The target is a DUF952 domain-containing protein from Kordiimonas.

Target sequence: MEQSATTVYKILRPSEWEEARANSAYLGSADDIRDGFIHFSTAKQMPGTASKYFTDTDEIYVLAFKPSVFPTEEMKWEKSRGDQLFPHLHGPLDVALAHIEKKLVRPTDKDFDFSDIIGD

Starting minibinder sequence: QIVYEINIRYNRETELYNVPLRVGERVREKEFTERQMRFFSRSLAALLASNDSADGSSDGDRRRFRFAKSSRRLDRFLERVFGFRAERQ

This is the structural model for those sequences.
């Protein structure tokens, strides 16, 4: 199946972003390692991912990538929750490849607002 | 002298990779599917490229990697893979 999005996004906690930018490659979270790939999202998928997996922080970093910057054999679109295709990177992530990098902060117990990132 | 030693052995009968990690007197093991092993291998290659105190060897179906120095990056990765704490408390 051909990828259907022009941009894929990685959401990182502040400590994960600090780790990723300090090295040439981010090696993934415990969940990424367990699953065998780094989890990415489309713009449409980001709010759901944040509300489900990023409840432990009021700050995140969102990085945007064109899928073509990754090796073809590593960036794959695979079924996950809700029978949706999600972008998965089957290798380490070089965060220097991002063309957008944005910090988002939310009030406690409010959802993150992605509108500034996805181009409204 | 050696802080971490990682061994990798493929088991043809189960089609899984056995991956014991030695840290001092402690040993932690993981079994990986091919997908998990591919991801682990790519991650390990990145760690070897950035750690001048590491070496690797192979003999048949066995591969061994040794790290003489720790780093925050290496500790965090191994903690995530093998479920131990290397940096904090």

All structures here are predictions, and the binding outcomes were computed from their interfaces rather than measured.

## Step 1: Positions 35, 36 and 73

R35V/Q36R/R73Y was predicted to diminish binding greatly. In the starting binder's first helix, Arg35 lay against the target's Phe37 and His90 and hydrogen-bonded to its backbone at Asp35, while Gln36 bonded to the backbone of target Arg34. In the second helix, Arg73 touched target Asn23 and bonded to the backbone of target Ala25. The variant could not be placed reliably on the target, and no single replacement could be blamed.

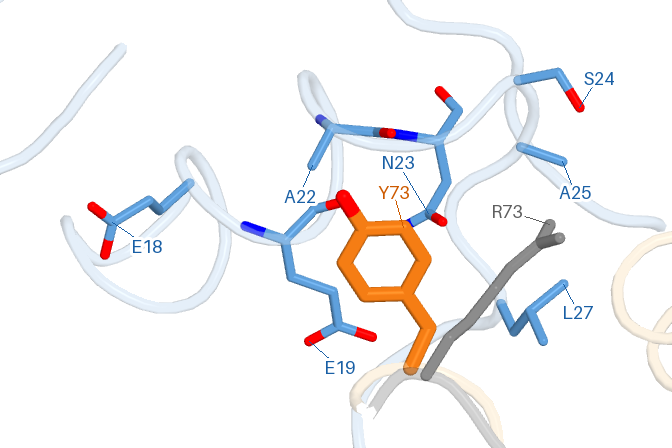
R73Y is overlaid on the earlier pose near target Glu19, Asn23 and Leu27, with the old side chain gray, the new one orange and target residues blue. Only one of the repeated predictions is pictured each time, with dashes for its possible hydrogen bonds; some don't hold up in repeat predictions, and the text doesn't count them.

## Step 2: Positions 73, 76 and 80

R73I/R76H/R80N was a far poorer predicted binder than the start. All three replacements removed arginines from the second helix. Binder Arg76 and Arg80 had formed salt bridges with target Glu19, and Arg80 had also reached the target's Gly28 backbone, Ala30 and Ile33. No dependable pose emerged to show which loss mattered.

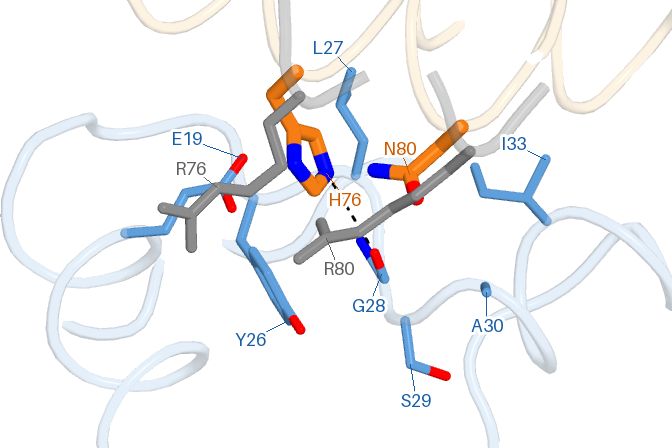
R76H/R80N is shown with target Glu19, Gly28, Ala30 and Ile33.

## Step 3: Positions 42, 73 and 80

For R42Q/R73L/R80L, the predicted effect was strongly negative. Arg42, in the binder's first helix, had formed a salt bridge with target Glu74 and a hydrogen bond to the backbone of target His90. Glutamine lacks the charge for that bridge, and leucine side chains cannot make the hydrogen bonds of binder Arg73 and Arg80. These losses may have contributed, but the variant's placement was uncertain. The start remained the best design so far.

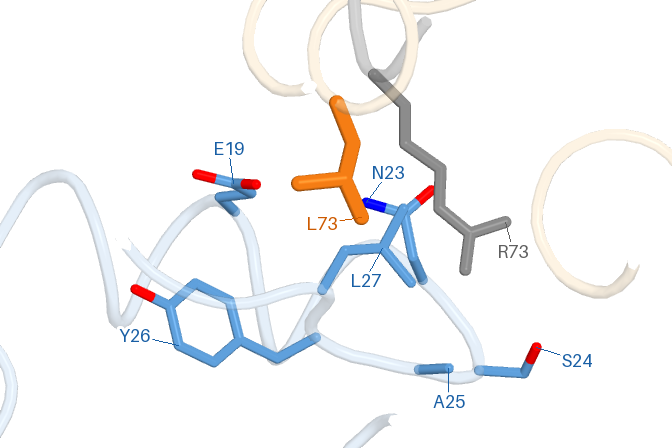
R73L is superimposed on the earlier pose beside target Asn23, Ala25 and Leu27.

## Step 4: Positions 42, 46 and 73

R42K/A46V/R73F was expected to be a stronger binder. Binder Lys42 preserved the links to target Glu74 and His90 and added contact with target Pro92. One helical turn along, Ala46 had only grazed the target, whereas the larger Val46 also rested on Pro92. Binder Phe73 gave up the hydrogen bond to target Ala25 but lay across the target's Glu19, Asn23 and Leu27. Elsewhere, binder Gln36 gained packing against target Arg34, and binder Phe39 lost contact with target His90.

Adding nonpolar contact while keeping the salt bridge plausibly explained the gain, although the replacements were not tested separately. All three were carried forward.

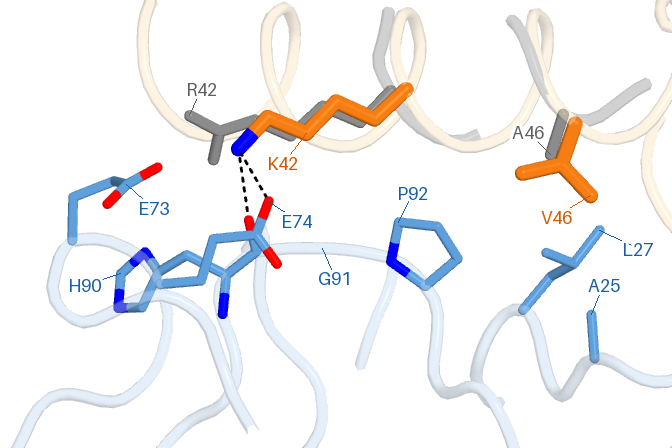
R42K/A46V is shown with target Leu27, Glu74, His90 and Pro92.

## Step 5: Position 35

R35K left predicted binding about level with the best design so far and was not kept. Like the arginine, binder Lys35 lay against the target's Gly36, Phe37 and His90. Either long, positively charged side chain apparently suited this surface.

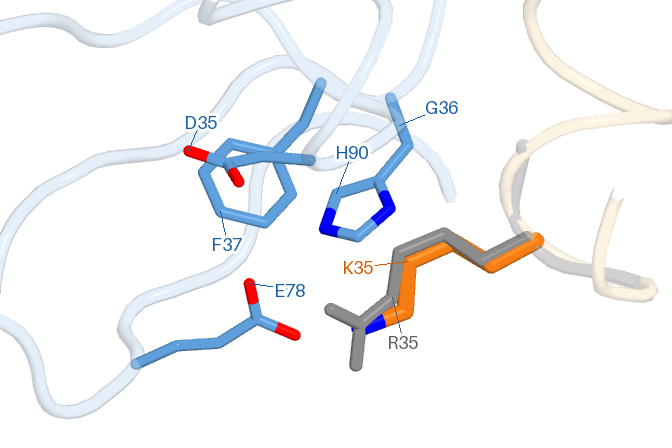
R35K is shown beside target Gly36, Phe37 and His90.

## Step 6: Position 76

R76F gave a poorer predicted binder. Binder Arg76 by now only brushed target Glu19. The new ring contacted the target's Glu19 and Asn23, and binder Phe39 and Phe73 gained contacts too. However, binder Arg35 lost its packing on target His90, and binder Lys42 lost its links to target His90 and Pro92. The bulky ring may have shifted the binder at the first helix's expense.

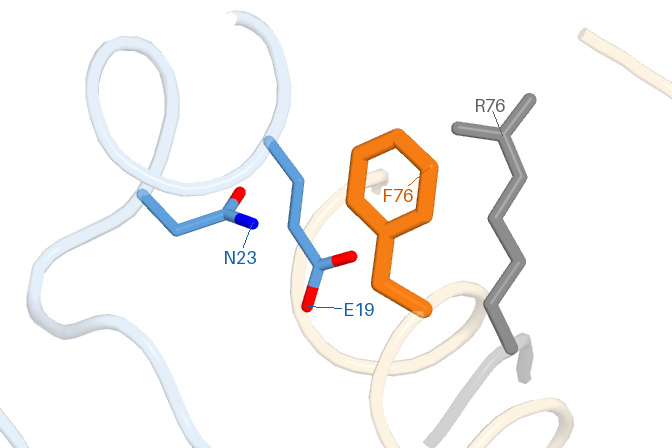
R76F is shown with target Glu19 and Asn23.

## Step 7: Position 77

F77L was predicted to diminish binding. Phe77, in the binder's second helix, had spanned the target's Leu27 and Ile33, but leucine reached only Leu27. Binder Arg35 also lost contact with target His90. The larger aromatic side chain was probably needed to cover both hydrophobic residues, and Phe77 stayed.

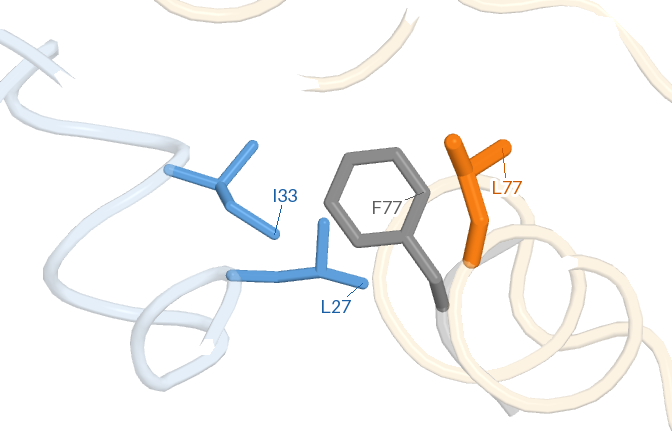
F77L is shown with target Leu27 and Ile33.

## Step 8: Positions 35, 39 and 43

R35N/F39P/S43M was expected to be a much weaker binder. In the first helix, Phe39 had nestled among the target's Ile33, Gly36, Phe37, Ile38 and Gly91, with binder Arg35 alongside, while binder Ser43 made only glancing contact. Proline removes the ring and tends to disrupt helices, making it a reasonable suspect. With three replacements and no trustworthy pose, that remained an inference.

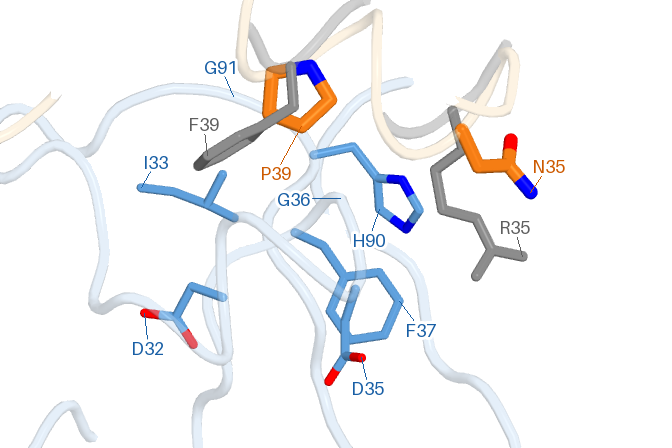
R35N/F39P is overlaid on the earlier pose near target Ile33, Gly36, Phe37 and His90.

## Step 9: Position 76

The predicted effect of R76D was roughly neutral, and it was not adopted. Arginine had scarcely reached target Glu19, and aspartate made no lasting contact. Binder Ser43 and Val46 gained contact with target Leu27 as binder Phe73 lost it, and binder Arg72 formed a salt bridge with target Glu18. Tolerance of a charge reversal suggested that position 76 did not need to be positive.

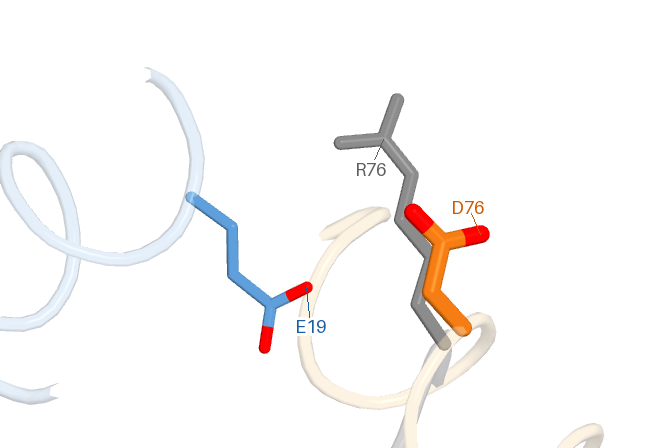
R76D is shown near target Glu19.

## Step 10: Position 47

L47F was neither a better nor a poorer predicted binder, so leucine stayed. Both side chains reached from the first helix to target Leu27, and in the variant binder Lys42 lost contact with target Pro92. Extra hydrophobic bulk seemed to offer no advantage here.

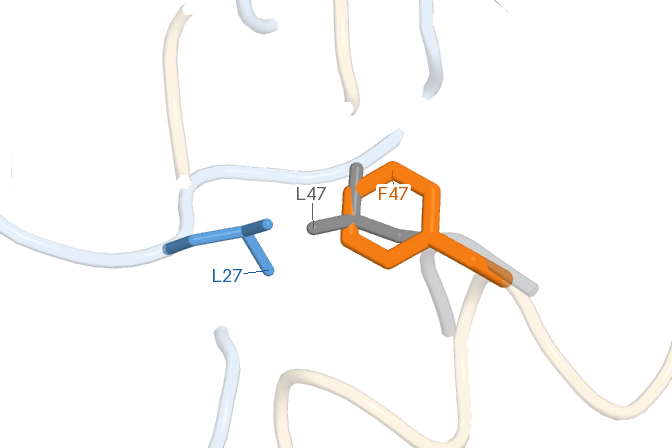
L47F is shown beside target Leu27.

## Step 11: Position 68

A68T was predicted to boost binding. This position lay in a binder loop, where neither alanine nor threonine held any steady contact with the target. Binder Val46 gained packing against target Leu27, so an indirect adjustment was possible, but the contacts did not clearly explain the result. With Thr68 added, this became the best design so far.

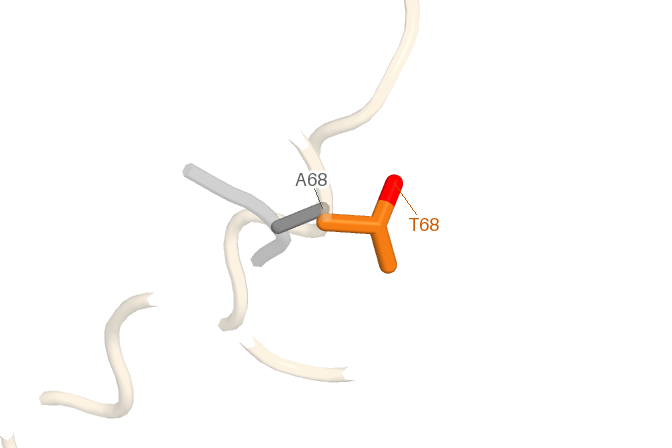
A68T is shown with no target residue close enough to draw.

## Step 12: Position 36

Q36H produced a far poorer predicted binder. Binder Gln36 had packed against target Arg34 and hydrogen-bonded to its backbone, whereas the histidine variant had no reliable pose. This lone replacement showed that the position was sensitive. Histidine can form hydrogen bonds too, but its rigid ring probably could not match glutamine's reach and geometry.

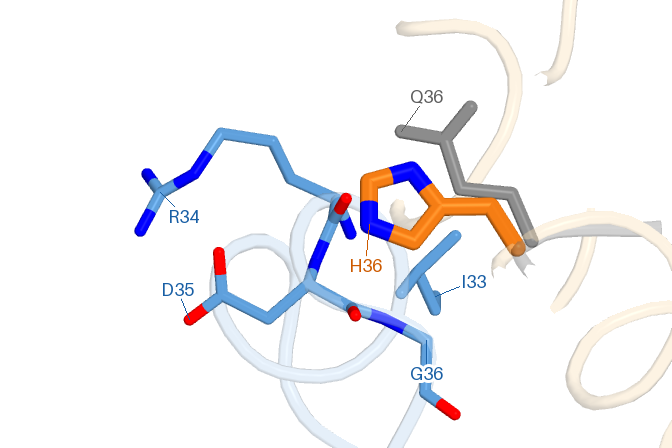
Q36H is superimposed on the earlier pose near target Ile33, Arg34 and Asp35.

## Step 13: Position 76

R76T had little predicted effect and was not retained. In the best design so far, binder Arg76 again formed a salt bridge with target Glu19, which the shorter threonine hardly reached. In line with the aspartate result, that bridge appeared dispensable.

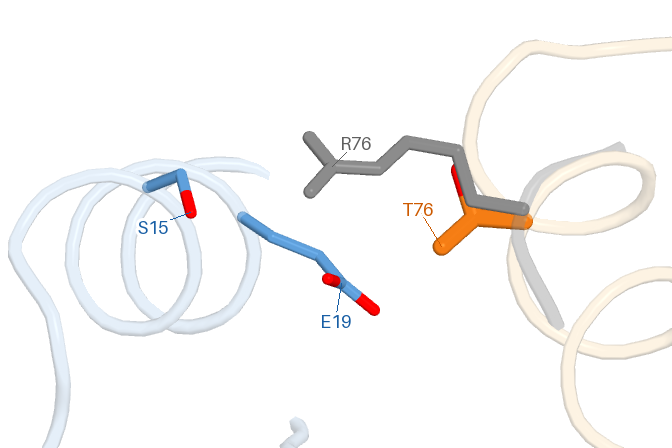
R76T is shown with target Ser15 and Glu19.

## Step 14: Position 80

R80N was expected to be about as strong a binder, and arginine stayed. Binder Asn80 kept the hydrogen bond to the target's Gly28 backbone and the packing against its Ser29 and Ala30. These contacts require no net charge, which may be why a smaller, neutral amide sufficed.

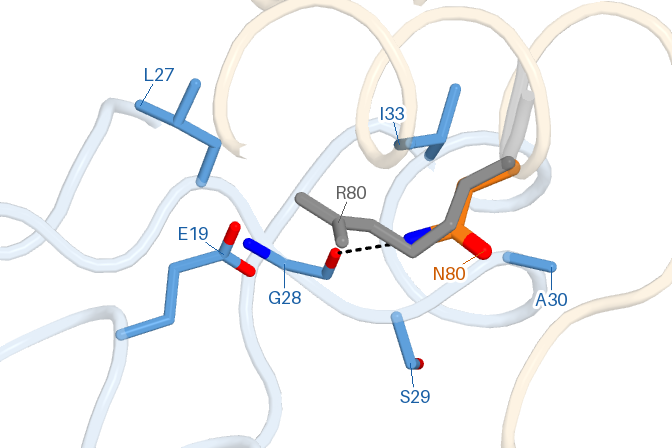
R80N is shown beside target Gly28, Ser29 and Ala30.

## Step 15: Positions 37, 80 and 81

The predicted effect of M37A/R80N/V81A was negative. Position 37, in the first helix, had no stable target contact before or after. Binder Asn80 this time touched only target Ala30, without the backbone hydrogen bond, and shortening the neighboring Val81 nearly abolished its contact with target Ile33. Binder Lys42 and Val46 also lost contact with target Pro92 and Leu27, respectively. Since R80N alone was tolerated, reduced coverage of Ile33 was a plausible cause, though M37A or the combination could have contributed.

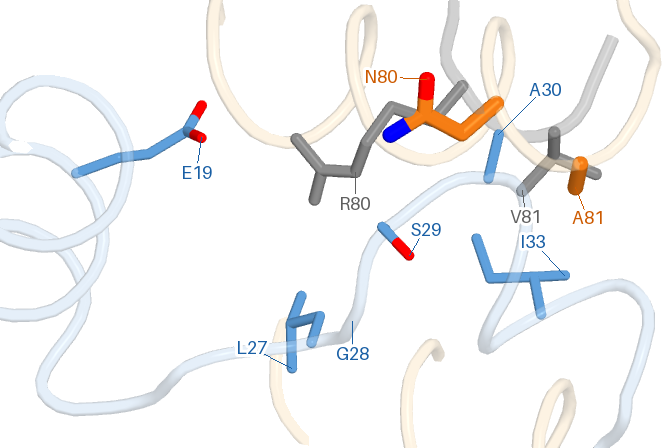
R80N/V81A is shown with target Gly28, Ala30 and Ile33.

## Step 16: Positions 11, 43 and 86

N11D/S43A/A86P left predicted binding essentially unchanged and was not carried forward. Position 11, in a binder strand, made no steady target contact in either form, and loop position 86 lost only a marginal contact with target Ala30. Binder Ala43 rested on target Leu27 just as serine had, suggesting that the hydroxyl was unnecessary.

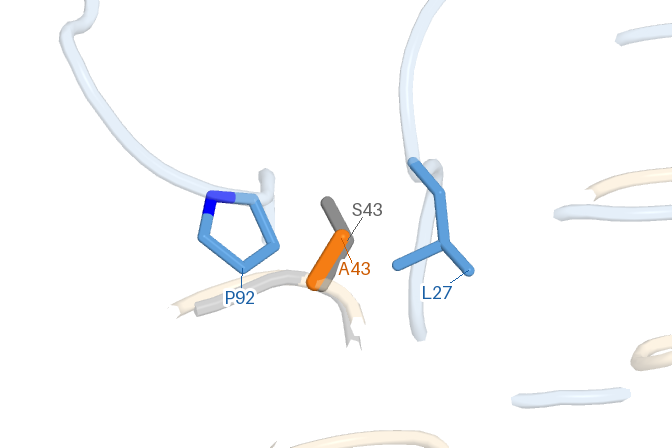
S43A is shown with target Leu27 and Pro92.

## The resulting design

The best design overall came from step 11 and carried R42K/A46V/A68T/R73F. It was expected to be a much stronger binder than the start, and its interface was modelled with confidence.

Final sequence: QIVYEINIRYNRETELYNVPLRVGERVREKEFTERQMRFFSKSLAVLLASNDSADGSSDGDRRRFRFTKSSRFLDRFLERVFGFRAERQ

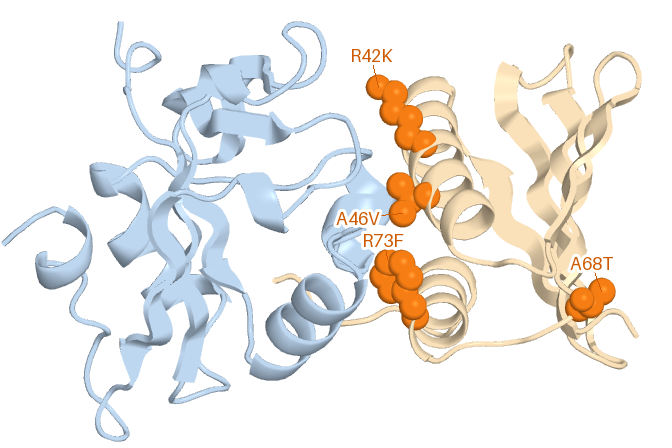
The whole final complex is shown with the target pale blue, the binder pale orange and the side chains that differ from the start as orange spheres.

## What this target wants

The predictions favored hydrophobic coverage of the target's Leu27, Ile33 and Pro92. The binder supplied it through aromatic Phe39, Phe73 and Phe77 and aliphatic Val46, Leu47 and Val81. Around this patch, they favored glutamine at binder position 36 for the target's Arg34 backbone, a positive side chain at 42 for target Glu74, arginine or lysine at 35, and a hydrogen-bond donor at 80. Threonine at loop position 68 also helped, for unclear reasons.

Binder position 76 needed no positive charge, but phenylalanine there was disfavored. The predictions also argued against histidine at 36 and leucine at 77. Less certainly, because the replacements came in groups, they argued against proline at 39, alanine at 81, and exchanging several interface arginines for uncharged residues at once.